The target is a 5-formyltetrahydrofolate cyclo-ligase from Oscillospiraceae, an enzyme of folate metabolism.

Target sequence: MEIAEEKKALRREVRMAERAIPLEEKLRSDERILTRLRTLSEYQNADTVFCFVGTPHEIDTRPILLDVLSSGRRLCVPRCLAGHRMEPVVIRSLDDLSPGAYDILEPVASCQVLQSDEVDFTVVPCLSCDRSGHRLGRGGGYYDRFLANYRGRAAMVCRESLMRRRIPADLYDQTIEILVTDAQIYHCRTDGM

The binder is a 63-residue minibinder with three helices, starting from: MSEEERKEKLKRLKELGKKYLYLLYEGPVDEDEIDKTRKAMEEVLEGVDDPELQKIYDYLMRD

Predicted starting complex, target first:
Amino acid sequence: MEIAEEKKALRREVRMAERAIPLEEKLRSDERILTRLRTLSEYQNADTVFCFVGTPHEIDTRPILLDVLSSGRRLCVPRCLAGHRMEPVVIRSLDDLSPGAYDILEPVASCQVLQSDEVDFTVVPCLSCDRSGHRLGRGGGYYDRFLANYRGRAAMVCRESLMRRRIPADLYDQTIEILVTDAQIYHCRTDGM
Amino acid sequence: MSEEERKEKLKRLKELGKKYLYLLYEGPVDEDEIDKTRKAMEEVLEGVDDPELQKIYDYLMRD
């Protein structure tokens, strides 16, 4: 089976599993994930944090966004660009977010744009992942492209029940060094470093 | 591209985008229909050099 076909089959399986999780359980899982994320020294020591803005169907990242802002640290959120690129955009409060197309919150145009070398810690979303640090996303490749030139620290957030033993990976897929679930923190193995 | 063509493409992208989001989050799991909807949006954008239309697609395809 080709890698793309394997990923498609896996996305179907994971979406079915995700649909089966009761909302109350998802809310508790989100809280546990974000509480664990906040314990990472890599997160605590970051002056500039890049974190996605969770939609209602994603992990609710609002507590992390607020934690960074209330601690006086710099927070940036993604803005998507043509060519499967995204840029980190500084926000000073949640009021810098406005509904864009399809009511997806995005930073207003006047916000400062950062380069990836100005970001110390990135919170990475996924549909699923494995303990080797491979990520299954929706297939757009936005995080893989961002991470290819990124030198800061990163943690992937995922519900434990949605992890899989093996995520198929191709040439352009990036691995993530830290995985945070509602059950634990995994430090993913890195060959030669 | 004429203004009328741009408006028609925008309308089509909005319709496909709503379907795409429904399939991702609310509807029955159907990876084939997700893929067909993505491809339909790509077909609307084929040969199009309009950053605002492209931005709509990019927002939907983000991870």
């Amino acid at each position: 089976m080709e890698i793309a076909e394997e990923k498609k089959a896996l996305r179907r399986e994971v979406r079915m599993a995700e649909r089966a999780i009761p909302l109350e359980e998802k809310l508790r899982s989100d809280e546990r994930i974000l509480t664990r994320l906040r314990t990472l020294s890599e997160y605590q020591n970051a002056d500039t944090v890049f974190c996605f803005v969770g939609t209602p169907h994603e992990i609710d990242t609002r507590p992390i966004l607020l934690d960074v802002l209330s601690s006086g640290r710099r927070l940036c959120v993604p803005r998507c660009l043509a060519g499967h690129r995204m840029e980190p955009v500084v926000i000073r409060s949640l009021d810098d977010l406005s509904p864009g197309a399809y009511d997806i919150l995005e930073p207003v145009a006047s916000c400062q744009v950062l380069q990836s070398d100005e970001v110390d810690f990135t919170v990475v979303p996924c549909l699923s992942c494995d303990r080797s640090g491979h990520r299954l996303g929706r297939g757009g490749g936005y995080y893989d492209r961002f991470l290819a030139n990124y030198r800061g620290r990163a943690a992937m957030v995922c519900r434990e029940s949605l992890m899989r033993r093996r995520i198929p990976a191709d040439l352009y897929d990036q691995t993530i060094e830290i995985l945070v679930t509602d059950a634990q923190i995994y430090h993913c193995r890195t060959d030669g470093m | 591209m004429s203004e009328e063509e741009r408006k028609e493409k925008l309308k089509r992208l909005k319709e496909l985008g709503k379907k795409y989001l429904y399939l991702l989050y609310e509807g029955p799991v159907d990876e084939d229909e997700i893929d067909k909807t993505r491809k339909a949006m790509e077909e609307v954008l084929e040969g199009v050099d309009d950053p605002e239309l492209q931005k709509i697609y990019d927002y939907l395809m983000r991870d």

The target site includes a basic helical face (K8, R11, R12, R15, R19), loops carrying F52 to E58 and R138 to G140, and a patch around C80, Y102, I104 and E106. Nothing here is measured: all structures and effects on binding are model predictions. Each round mutates the working design, the best binder so far, and is judged against it.

Round 1 is I56L/D58N/D63R. Binder I56 rests on target Y102, D58 touches target L81, A82 and Y142, and the terminal D63 pairs with target R135 while lying near target D144. Introduced into this binder, the set is a large predicted improvement for binding, and it becomes the working design. L56 only grazes Y102, and N58 sits against C80 and L81. R63 takes a different berth, against target F52, C80, Y142 and Y143, with a salt bridge to E58 and a hydrogen bond to the V53 backbone. A long cationic side chain plausibly suits this aromatic and acidic recess despite nearby target R138, but the three mutations share the credit.

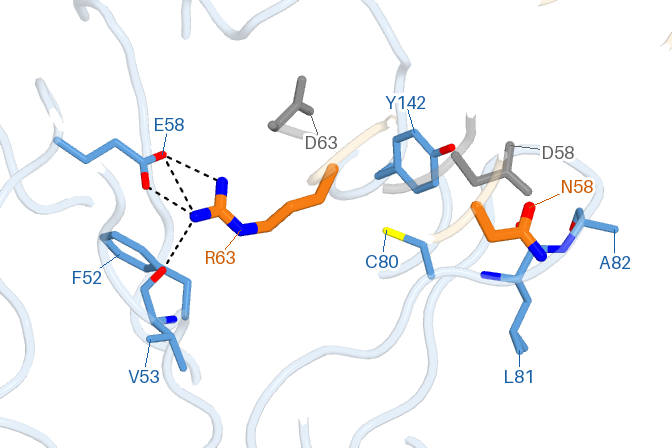
D63R and D58N near target F52, V53, E58, C80, L81, A82 and Y142, with old side chains gray, new ones orange and target residues blue. Dashes in these pictures mark polar contacts in a single prediction; a bond that most other predictions lack is treated as absent in the text.

Round 2 is K14R, in the first helix, where the lysine makes a backbone hydrogen bond with target Y102. Given K14R, the model expects binding that is greatly diminished. R14 hardly reaches Y102, and binder R63 loses target F52 and V53. The charge is unchanged, so the bulkier guanidinium may be shifting how the binder sits.

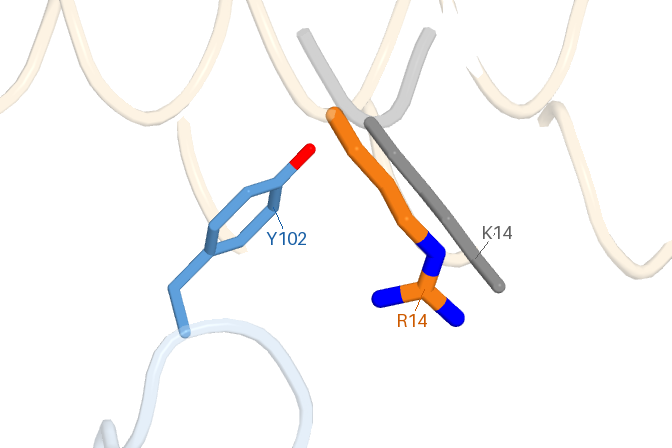
K14R beside target Y102.

Round 3 is M61I, near the end of the third helix, where methionine lies against target Y142. Predicted binding of this variant is far weaker than that of the working design. The model cannot place it reliably, so there are no new contacts to read. A rigid, β-branched side chain may fit poorly where flexible methionine does.

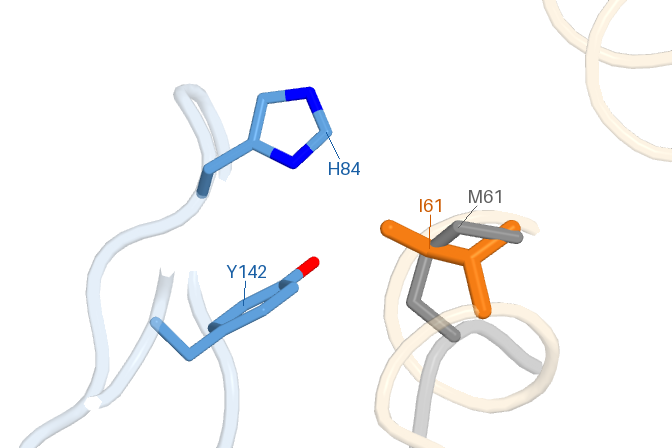
M61I with target H84 and Y142.

Round 4 is K18L/Q54T/M61I. Binder K18 brushes target Y102, Q54 rests on target A82, and M61 on target Y142. Together the mutations make predicted binding much weaker, again without a trustworthy pose. M61I does this alone, so little can be learned about the other two.

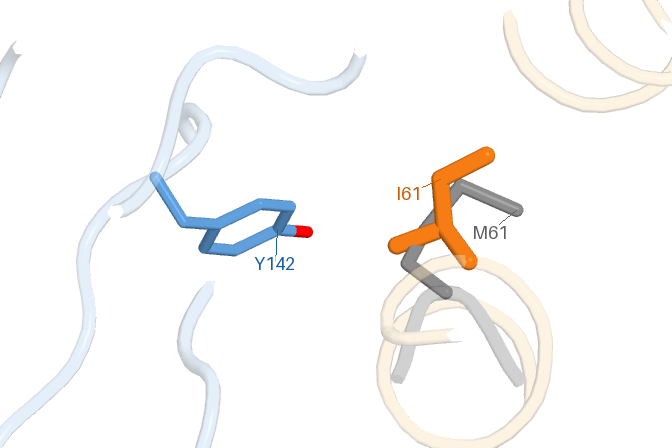
M61I next to target Y142.

Round 5 is L21A, at a first-helix leucine that lies against target Y102 and I104. In the L21A variant, the modelled interaction is severely weakened, and no dependable pose emerges. Alanine probably leaves this hydrophobic patch uncovered, and it may also loosen the binder's own packing.

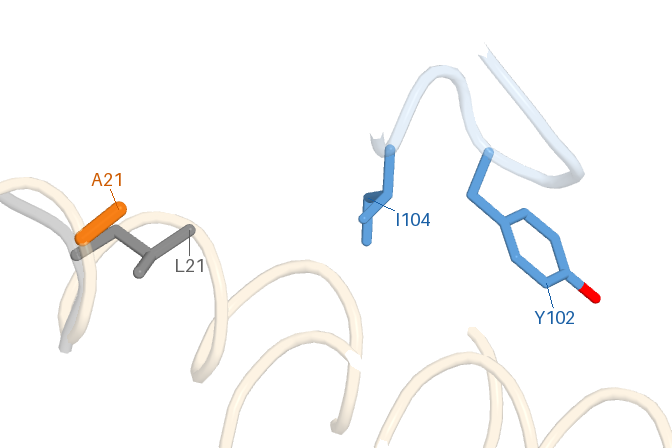
L21A with target Y102 and I104.

Round 6 is Y25W. This tyrosine, late in the first helix, lies on target T55 and P56 and makes a backbone hydrogen bond with target H57. Introduced here, tryptophan is a predicted setback for binding. It keeps those contacts and adds target I104, but binder Y57 and R63 lose their hydrogen bonds to target H84 and V53. The larger ring may gain its extra surface at the expense of the third helix's fit.

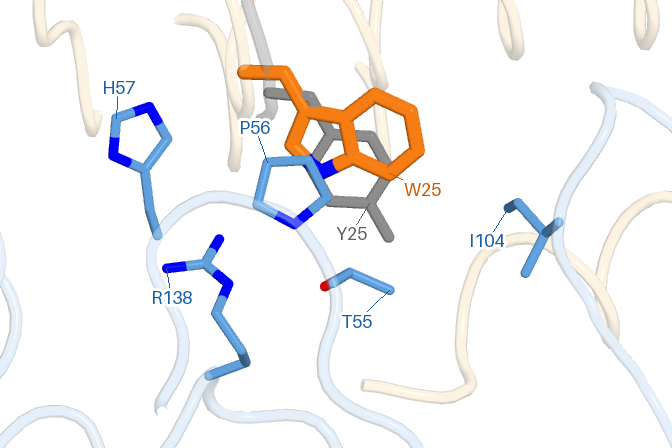
Y25W among target T55, P56, H57, I104 and R138.

Round 7 is Y25V/I34W/Y59M. Binder Y25 lies along the target's T55 to H57 loop, and I34 rests on target R15. Y59 nestles against target G100, Y102, I104 and E106, hydrogen bonding to the backbone there. Given these mutations, the model expects sharply diminished binding. V25 keeps P56 but loses T55, W34 contacts target R138, and M59 gives up the hydrogen bonds along with I104 and E106. Losing the ring and hydroxyl at 59 is a plausible cause, though it is not isolated.

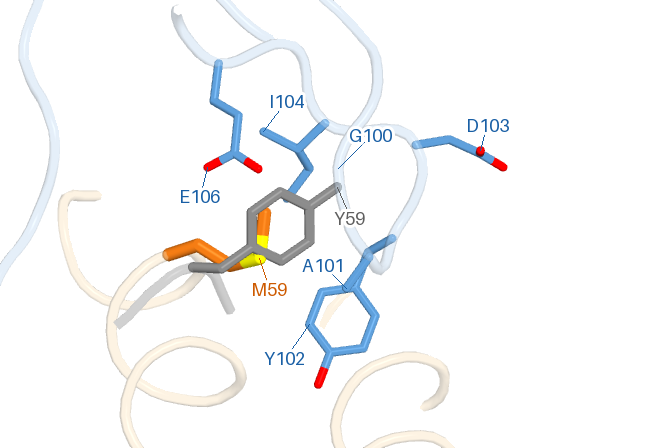
Y59M against target G100 to I104 and E106.

Round 8 is K55H, at a third-helix lysine with no persistent target contact. This variant's predicted binding is on par with that of the working design, which is retained. H55 just skims target E106, and a position so little engaged probably has little to lose.

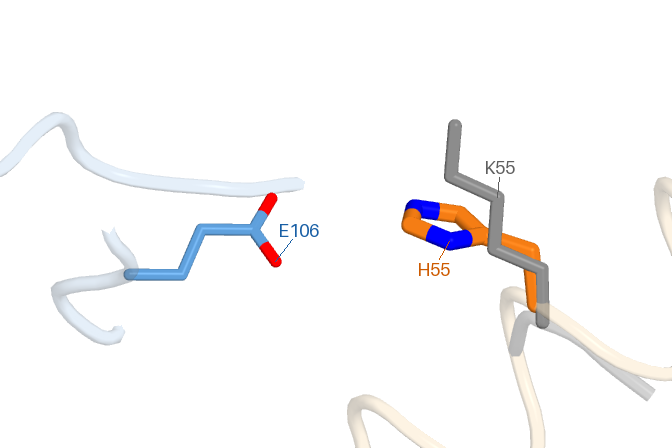
K55H near target E106.

Round 9 is K14R/L60A/R63N. Binder K14 and L60 both touch target Y102, and R63 fills the recess by target F52 and E58. The combination makes predicted binding about the same, and is not carried forward. R14 grazes Y102, while A60 stays against it and binder K18 joins in. N63 hydrogen bonds to target E58 and the R138 backbone but loses the salt bridge and aromatic contacts. Since K14R alone is costly, something else here seems to compensate.

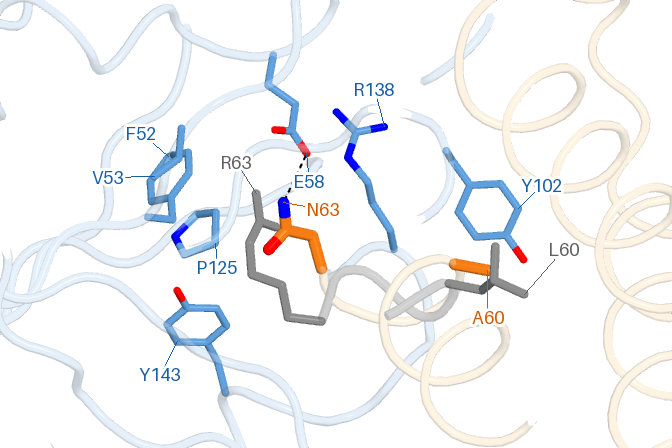
R63N and L60A with target F52, V53, E58, Y102, P125, R138 and Y143.

Round 10 is V29I/I34N/R63D. Binder V29, in the loop after the first helix, sits among target R12, R15, M16 and R19; I34 lies on R15, and R63 pairs with target E58. In this variant, the predicted interaction is greatly weakened. I29 keeps the same neighbors, N34 nearly loses R15, and D63 leaves the recess to pair with target R135, as it does in the starting design. This is consistent with a preference for arginine at 63, although the other mutations may contribute.

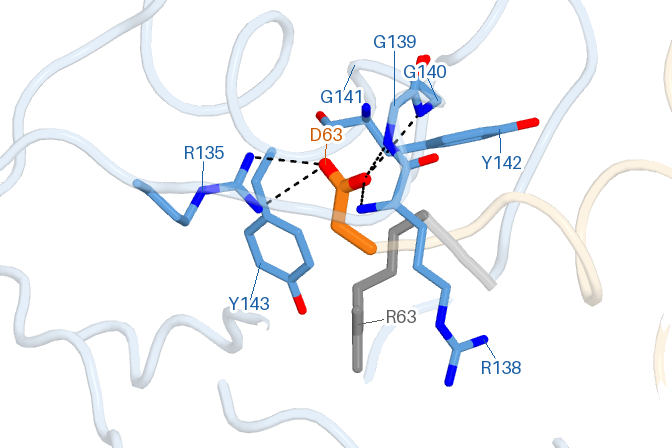
R63D with target R135 and R138 to Y143, the old binder overlaid on the new pose.

Round 11 is L60A alone, at the third-helix leucine that presses on target Y102. Introduced by itself, it is a large predicted improvement for binding, and the variant becomes the working design. A60 still touches Y102, and binder K18 now lies against that ring too. Binder L23 and L24 gain backbone hydrogen bonds with target R19 and R15, while Y25 trades target T55 and P56 for E58 and R138. The smaller side chain probably lets the helices settle more closely around Y102, which may also explain the compensation in round 9.

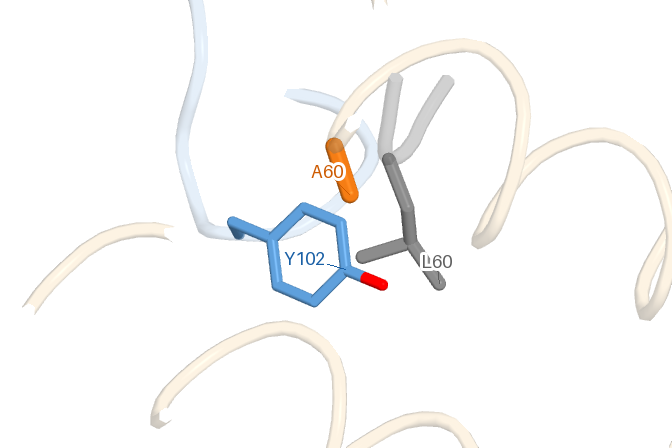
L60A beside target Y102.

Round 12 is Y22S/Y25H/E31D. Binder Y22 grazes target R19, and Y25 lies against target H57, E58 and R138, hydrogen bonding to E58. E31, in the second helix, lies among target K8, R11, R12 and R15 and forms a salt bridge with R15. Given these mutations, the model expects much diminished binding. S22 makes no lasting contact, H25 retains only H57, and D31 loses R11 and R15. Aspartate keeps the charge but seems too short for the bridge; the lost tyrosines may matter as well.

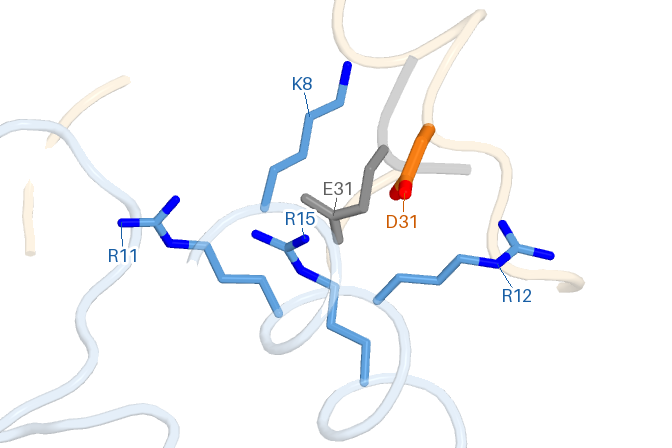
E31D facing target K8, R11, R12 and R15.

Round 13 is L24Q/G27D/E31R. Binder L24 makes backbone hydrogen bonds with target R15, R19 and R138, G27 makes one with R19, and E31 pairs with R15. Predicted binding is far weaker than that of the working design, and the pose is too uncertain to interpret. Arginine at 31 would face a cluster of positive charges, and replacing glycine could strain the turn, but neither is tested separately.

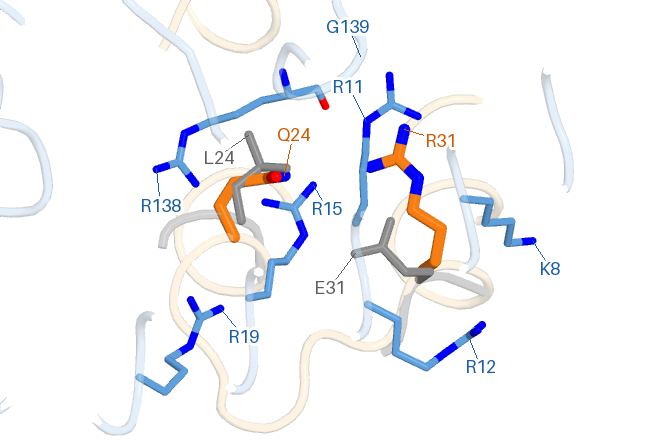
E31R and L24Q with target K8, R11, R12, R15, R19, R138 and G139, the variant overlaid on the earlier design's pose.

Round 14 is Q54E/Y57F/M61P, all in the third helix. Binder Q54 rests on target A82, Y57 brushes target H84 and Y102, and M61 now lies against target G140. The set makes predicted binding much weaker. E54 barely reaches A82, F57 grazes target Y142, and P61 meets target I104, while the first helix loses backbone hydrogen bonds to target R19 and R138. Proline may distort the helix end and shift the pose, though it does not act alone here.

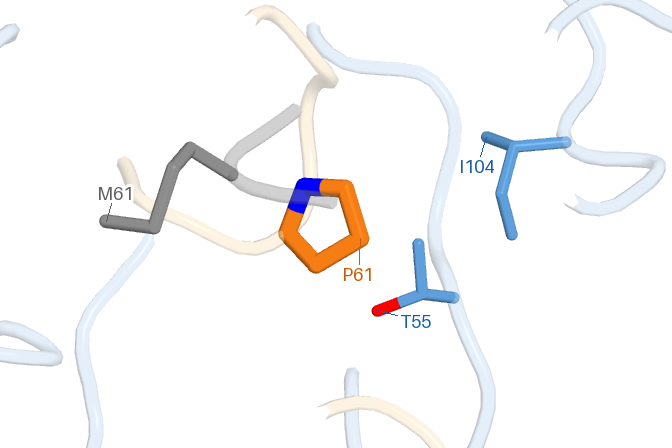
M61P with target T55 and I104, the old binder overlaid on the new pose.

Round 15 is K18M, at the first-helix lysine that now lies against target Y102. In the K18M variant, the predicted interaction is weakened. M18 still touches Y102, and the small rearrangements elsewhere do not clearly explain the loss. Lysine's charge may offer the ring something that methionine cannot.

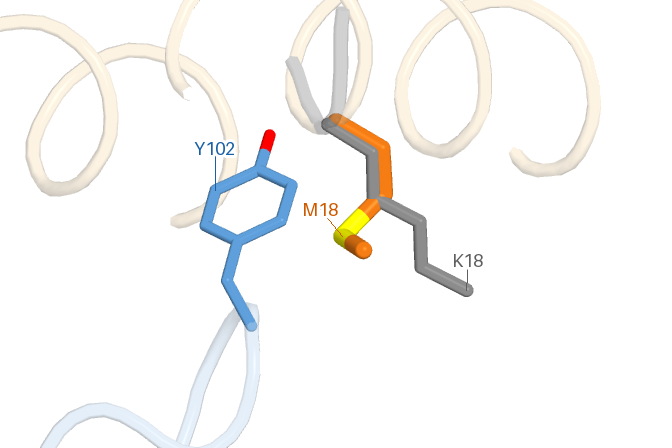
K18M beside target Y102.

The best design overall is that of round 11, carrying I56L/D58N/L60A/D63R, and it is predicted to bind far better than the start, with a confidently modelled interface.

Final sequence: MSEEERKEKLKRLKELGKKYLYLLYEGPVDEDEIDKTRKAMEEVLEGVDDPELQKLYNYAMRR

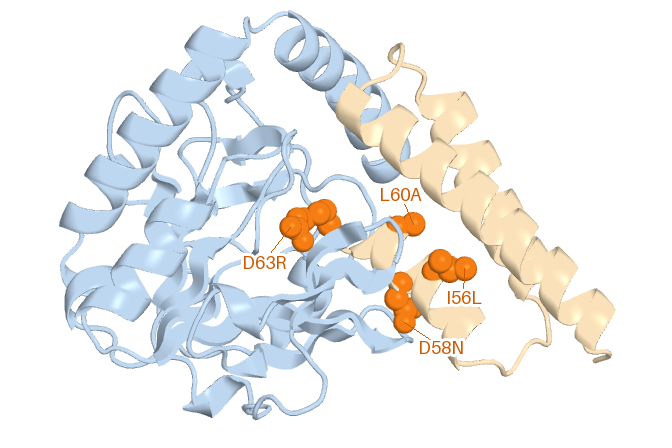
The final complex, with the target pale blue, the binder pale orange and side chains that differ from the start as orange spheres.

For this target, the predictions favor a close but uncrowded fit around its Y102 and I104. Single mutations give the firmest guidance: the binder does better with leucine than alanine at 21, alanine than leucine at 60, and lysine than methionine at 18. They also favor K14 over arginine, Y25 over tryptophan and M61 over isoleucine, while position 55 tolerates histidine.

Combined mutations and modelled contacts suggest the rest. Arginine at binder position 63 suits the recess by target F52 and E58, and tyrosine at 59 offers a ring and a hydrogen bond near target C80 and E106. The target's basic helix is met by binder E31, D32 and D35, nonpolar V29 and I34, and the backbone from L23 to G27. The predictions argue against a shorter or positive side chain at 31, an acid at 63, proline at 61, and extra bulk at 60.